# Side-chain substitutions in a nanobody against a UPF0033 domain-containing protein

The nanobody covers a surface of the UPF0033 domain-containing protein formed by helices and their adjoining loops, where aromatic and aliphatic side chains lie beside charged ones. All structures and binding effects reported here are computed, and none is measured.

Target sequence: MAERQKIDARGAFCPGPLMELIAALKLASIGDEVDVWSSDKGSASDIPAWCAKVGHSVVETSEHDGYWSVVVRKAK

Starting nanobody: EVQLVESGGGLVQPGGSLRLSCAASGSVPDDTSKAWYRQAPGKGRELVAGIDHYGDLQYADSVKGRFTISRDNAKNTLYLQMNSLRPEDTAVYYCAFIRFDMDYEKLTEYWGQGTLVTVSS

Predicted structure:
């Protein structure tokens, strides 16, 4: 069963939020999801770019008041 | 191989202004994020302002409207204009150049030695 983990990386600066995602995915099972919150616009761009390069899925993105949420599913 | 040297710190009265500079020697890749951090006595290091490798800016809430980060790519120099300074801005200010190489998944961080800013009446 897929599980969704939340990472609150608001307040961090690029590439901090991506680094937290990478660390979490190393411990995750294929199919697990990680929801990363960041308040810096660069991370909202970096996370999808990295996922596309390495082959993970971006399940959804959303913009909130003062932060972005990017949900990533481990695909490999 | 990148060396960062900060300058521009000093003693200033509340309400005053200072401009910090961070000169980088060596070759700085264009996918490098650049930021100013500060550390007050007895506290942790916190982000002040940053320019990511996409060119997007971020400021700590405590400095918005008072501080302006900028860069001169031709000189490999990062600046922080600090206006309306307050005693709580007193800290050692550090310049950081940080790059994550997505191809090799390698994080590289370069830090300066810091420059002291004291805001006191």
């Amino acid at each position: 069963m897929a599980e969704r983990q939340k990472i609150d990386a608001r307040g961090a600066f690029c590439p901090g939020p991506l680094m937290e995602l990478i660390a979490a995915l190393k411990l995750a099972s294929i199919g697990d999801e990680v929801d990363v919150w960041s308040s810096d616009k660069g991370s909202a761009s970096d996370i999808p770019a990295w996922c596309a390069k390495v082959g993970h899925s971006v399940v959804e993105t959303s913009e909130h008041d003062g932060y972005w949420s990017v949900v990533v599913r481990k695909a490999k | 191989e990148v060396q960062l040297v900060e300058s521009g710190g000093g003693l200033v009265q509340p309400g005053g202004s200072l401009r910090l500079s961070c000169a980088a020697s060596g070759s700085v890749p264009d996918d490098t994020s650049k930021a100013w951090y500060r550390q007050a006595p007895g506290k942790g290091r916190e982000l002040v302002a940053g320019i990511d490798h996409y060119g997007d800016l971020q400021y700590a809430d405590s400095v918005k409207g008072r501080f302006t980060i900028s860069r001169d790519n031709a000189k490999n120099t990062l600046y922080l204009q600090m206006n309306s300074l307050r005693p709580e801005d007193t800290a050692v200010y550090y310049c950081a150049f940080i790059r994550f190489d997505m191809d090799y998944e390698k994080l590289t961080e370069y830090w300066g030695q810091g420059t002291l800013v004291t805001v006191s009446s």

Numbering is sequential along each chain and follows no antibody scheme. All substitutions are in the binder. Each design is built on and compared with the template, the best design so far, which is initially the starting nanobody.

Design 1. I98W+F100Y alters CDR3, where I98 touches target P15 and F100 lies against target P15, L18, M19 and I22. In simulations of the complex, this variant is predicted to bind less favorably than the template. No reliable pose emerges, so contacts cannot explain the loss, although both new side chains are larger and may crowd this nonpolar patch.

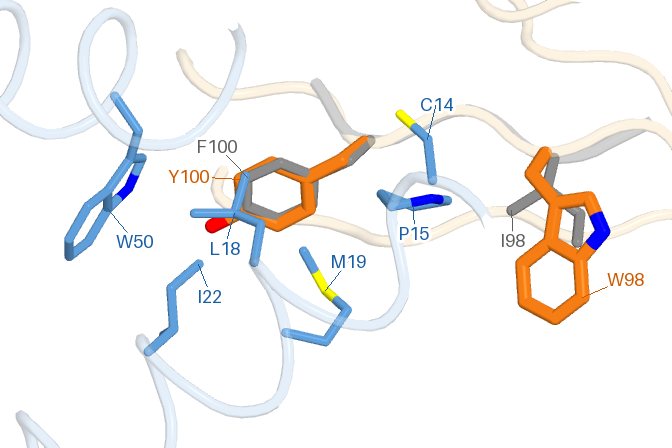
F100Y+I98W near target P15, L18, M19 and I22, with old side chains in gray, new ones in orange and target residues in blue. In every panel, a dashed line is a polar contact in that particular model; the text follows the consensus of the predictions, so the two can differ.

Design 2. H53K+E105Q replaces a CDR2 histidine hydrogen-bonded to target D46 and a CDR3 glutamate hydrogen-bonded to target W50. After these substitutions, predicted affinity is higher, and the design becomes the template. Binder K53 forms a salt bridge with D46 and Q105 keeps the bond to W50, while binder M102 loses contact with target K53. The new charge pair is a plausible cause, but neither substitution is tested alone.

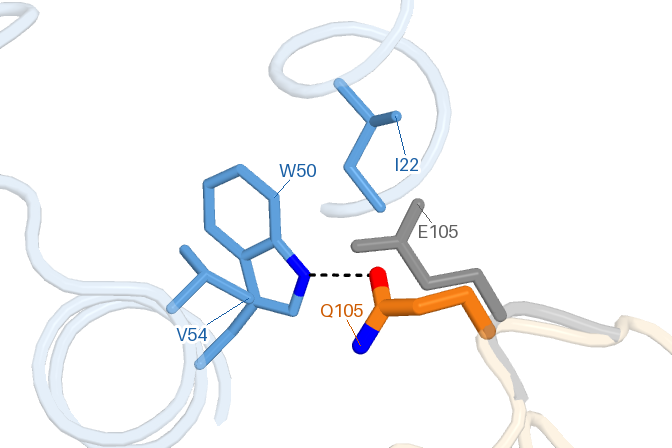
E105Q beside target I22, W50 and V54.

Design 3. S33V+K53Y changes a CDR1 serine touching target F13 and the lysine paired with target D46. The predicted effect is to weaken binding greatly. The complex has no dependable pose. Tyrosine cannot form the salt bridge, which may contribute, but valine's share is unknown.

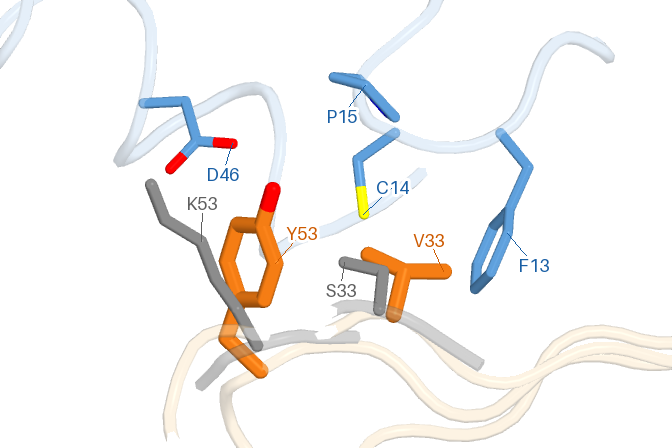
S33V+K53Y with target F13, C14, P15 and D46.

Design 4. K53R+D103V changes the binder's salt-bridge partners for target D46 and target K53, respectively. In this variant, the modelled interaction is weakened. Arginine still pairs with D46, whereas V103 in CDR3 hardly reaches the target lysine, so the missing acid is the likelier cause.

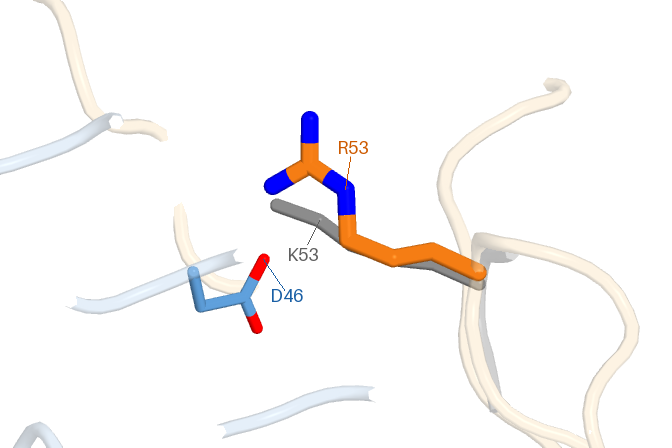
K53R beside target D46.

Design 5. S33N replaces the serine next to target F13. The computed change in binding is an increase, and the substitution is carried forward. Asparagine touches both F13 and C14 of the target, suggesting that a slightly longer polar side chain fits this loop more fully.

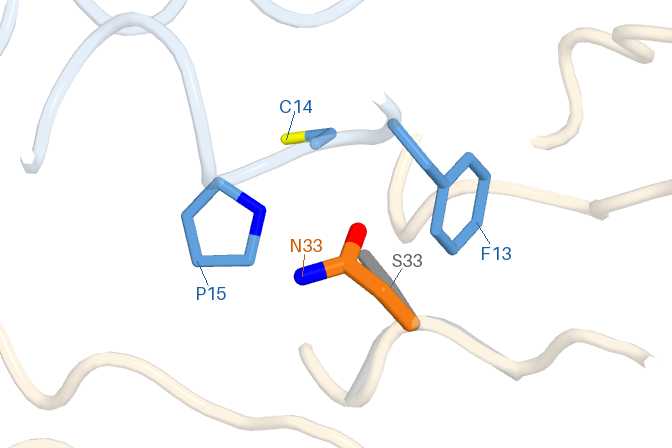
S33N with target F13, C14 and P15.

Design 6. K34R+D56P changes a CDR1 lysine that only grazes target F13 and a CDR2 aspartate resting against target K41. In simulations, the variant is predicted to bind about as favorably as the template, which is retained. R34 remains peripheral and P56 still touches K41, so an acid appears unnecessary there. Binder D52 gains packing against target G42, while N33 loses F13.

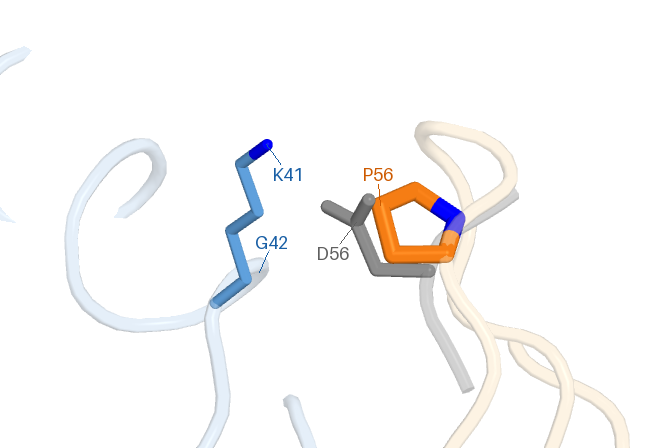
D56P beside target K41 and G42.

Design 7. N33S+Q58M restores the serine where asparagine touches target F13 and C14, and replaces a CDR2 glutamine that contacts F13 and hydrogen-bonds to the backbone of target G11 and A12. After these substitutions, expected affinity is lower. S33 bonds to the C14 backbone, M58 lies against F13 and target D40 without the glutamine's bonds, and binder D52 comes near the like-charged D40. Given design 5, the reversion may account for the decline.

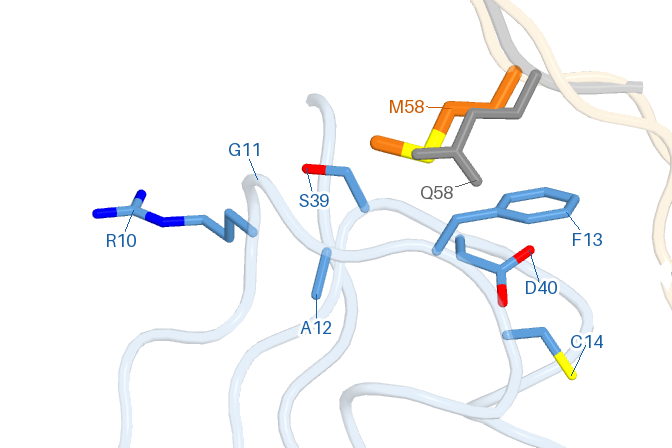
Q58M with target G11, A12, F13 and D40.

Design 8. F100M+D103Q replaces the ring on the target's nonpolar patch and the acid paired with target K53. The modelled effect is to weaken binding. M100 keeps target P15, L18 and M19 but not I22, and Q103 makes no salt bridge. Binder Q105 trades its bond to target W50 for contact with I22, L107 gains P15, and Q58 loses target F13. Either substitution could be responsible.

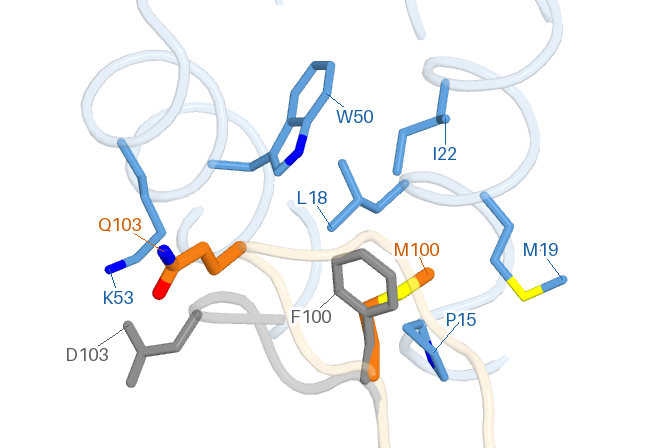
F100M+D103Q with target P15, L18, M19, I22 and K53.

Design 9. D52W replaces a CDR2 aspartate that touches target F13 and hydrogen-bonds to the backbone of target G42. In this variant, the predicted interaction is severely weakened. No trustworthy pose is obtained. Tryptophan probably cannot fit this space or reproduce the backbone bond.

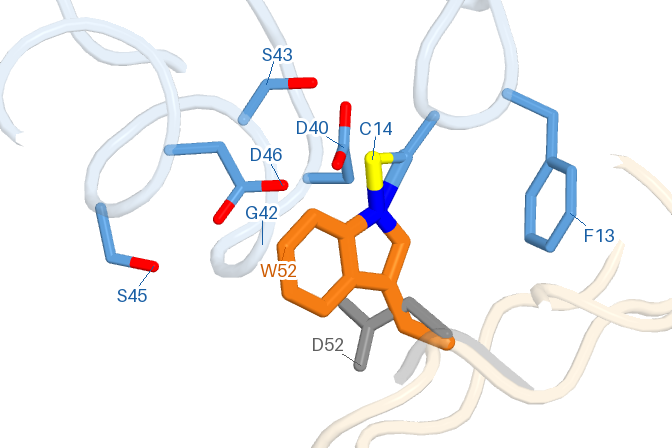
D52W among target F13, C14, D40, G42 and D46.

Design 10. G50I+D103R changes a CDR2 glycine in marginal contact with target F13 and the acid paired with target K53. The computed change in binding is a large decrease. I50 meets F13, but binder N33, A35 and D52 all lose it, as though the added bulk displaces the ring. R103 forfeits the salt bridge, and new contacts by binder M102 and Q105 evidently do not compensate.

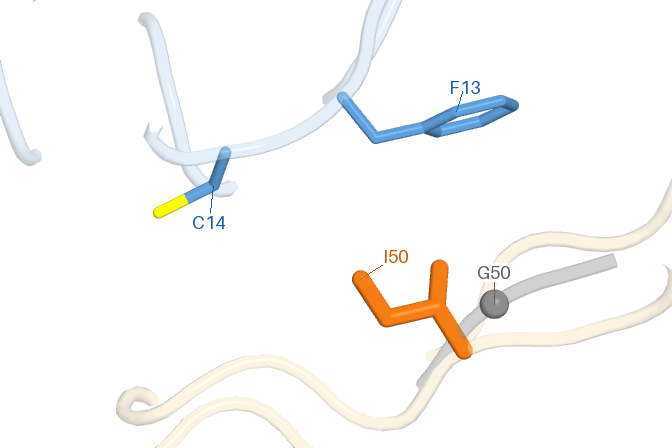
G50I beside target F13 and C14.

Design 11. G50R+F100Y alters the same glycine and the phenylalanine covering target P15, L18, M19 and I22. In simulations, the variant is predicted to bind far less favorably than the template. Y100 retains those contacts, and R50 reaches target F13 and bonds to the C14 backbone. However, binder N33 and A35 again lose F13, N33 also loses C14, and D52 nears target D40. The recurring disruption suggests that glycine leaves needed room for F13.

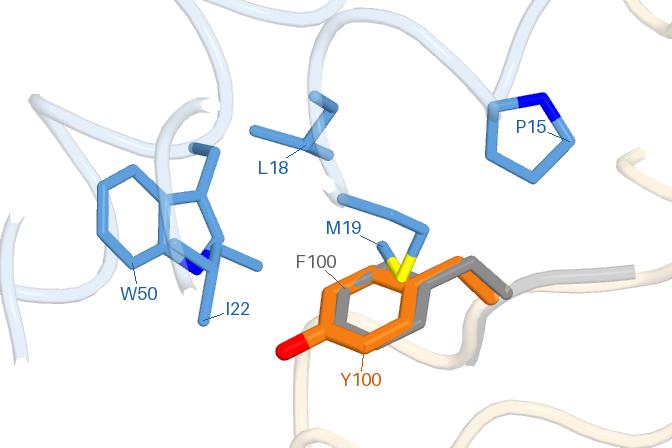
F100Y with target P15, L18, M19, I22 and W50.

Design 12. Y54W+F100Y combines that CDR3 change with replacement of a CDR2 tyrosine that lies along target G42, S45 and D46 and hydrogen-bonds to D46. After these substitutions, predicted affinity is lower. W54 keeps only G42, and binder D56 loses target K41. Y100 gains a hydrogen bond to target W50 while Q105 loses its own. The lost tyrosine contacts are a likely cause, although F100Y is never tested alone.

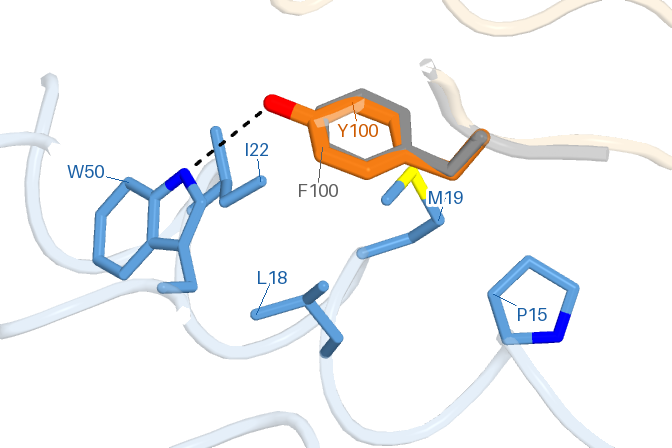
F100Y near target L18, M19, I22 and W50.

Design 13. I51V+D56N changes a CDR2 isoleucine that scarcely meets target F13 and the aspartate against target K41. The expected effect is to leave binding about as it is, and the template stays. Contacts are unchanged, which again suggests that position 56 needs no charge.

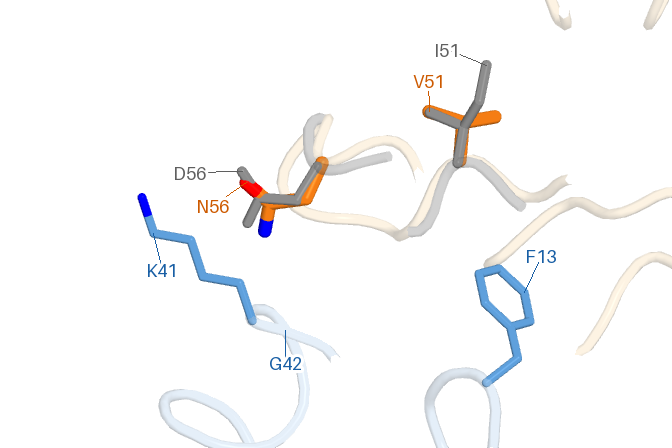
D56N+I51V with target F13, K41 and G42.

Design 14. Q58R+F100I replaces the glutamine bonded to target G11 and A12 and the phenylalanine on the nonpolar patch. In this variant, the modelled interaction is weakened. R58 bonds to the backbone of target R10 and A12 and touches F13 and S39, while I100 falls short of target I22. Binder Q105 loses its bond to target W50, and N33 loses F13. The pattern resembles design 8 and points toward position 100, without clearing the arginine.

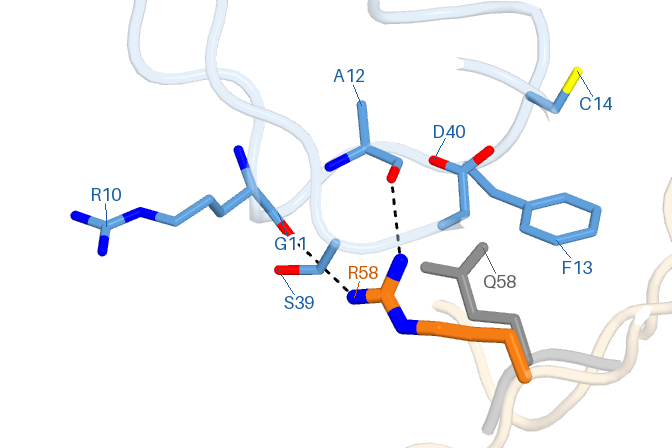
Q58R with target R10, A12, F13 and S39.

Design 15. F100M alone replaces the ring spanning target P15, L18, M19 and I22. The computed change in binding is a large decrease. Methionine again misses I22, Q105 loses its bond to target W50, and binder M102 loses target A49. The rigid ring apparently both fills the patch and positions neighboring CDR3 residues. The contacts do not explain why the loss exceeds that of design 8.

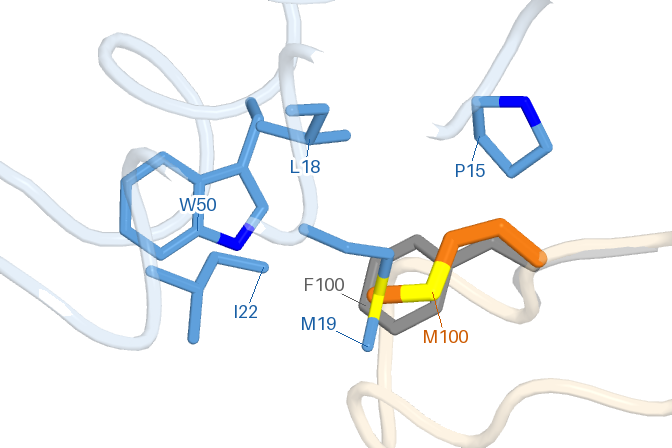
F100M with target P15, L18, M19, I22 and W50.

Design 16. Q58M+M102F replaces the glutamine at the target's G11–F13 loop and a CDR3 methionine touching target D46, A49 and W50. In simulations, the variant is predicted to bind more favorably than the template, and it takes the template's place. M58 lies against target G11, A12, F13 and D40, and F102 adds target L18 and K53 to the former contacts. The aromatic ring probably fills the space between the helices better, but the gain cannot be assigned to either substitution.

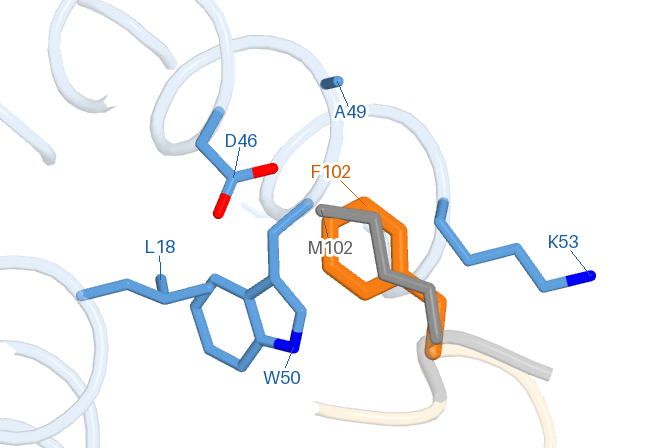
M102F among target L18, D46, A49, W50 and K53.

Design 16 is the best overall. It carries S33N+H53K+Q58M+M102F+E105Q, has a confidently modelled interface, and is predicted to bind far better than the starting nanobody.

Final nanobody: EVQLVESGGGLVQPGGSLRLSCAASGSVPDDTNKAWYRQAPGKGRELVAGIDKYGDLMYADSVKGRFTISRDNAKNTLYLQMNSLRPEDTAVYYCAFIRFDFDYQKLTEYWGQGTLVTVSS

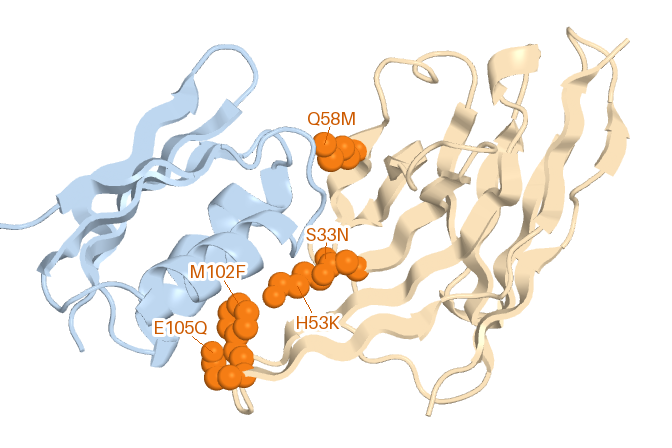
The final complex, with the target in pale blue, the binder in pale orange and side chains that differ from the start as orange spheres.

The predictions favor a binder that surrounds target F13 without crowding it, using N33, A35, framework L47, D52 and M58, with glycine left at position 50. On the nonpolar surface from target P15 to I22, they favor phenylalanine at binder position 100, flanked by I98 and L107. The best design places another phenylalanine, F102, against target L18 and W50.

Around these nonpolar contacts, the predictions favor complementary polar groups: a positive charge at binder position 53 and the Y54 hydroxyl for target D46, an acid at 103 for target K53, and a hydrogen-bonding side chain at 105 for target W50. Binder positions 34, 51 and 56 appear tolerant of the changes tried. The clearest substitutions to avoid are tryptophan at 52 and methionine at 100. Bulk at 50 and loss of the acid at 103 also consistently accompany weaker predicted binding, although both are seen only in combination with other substitutions.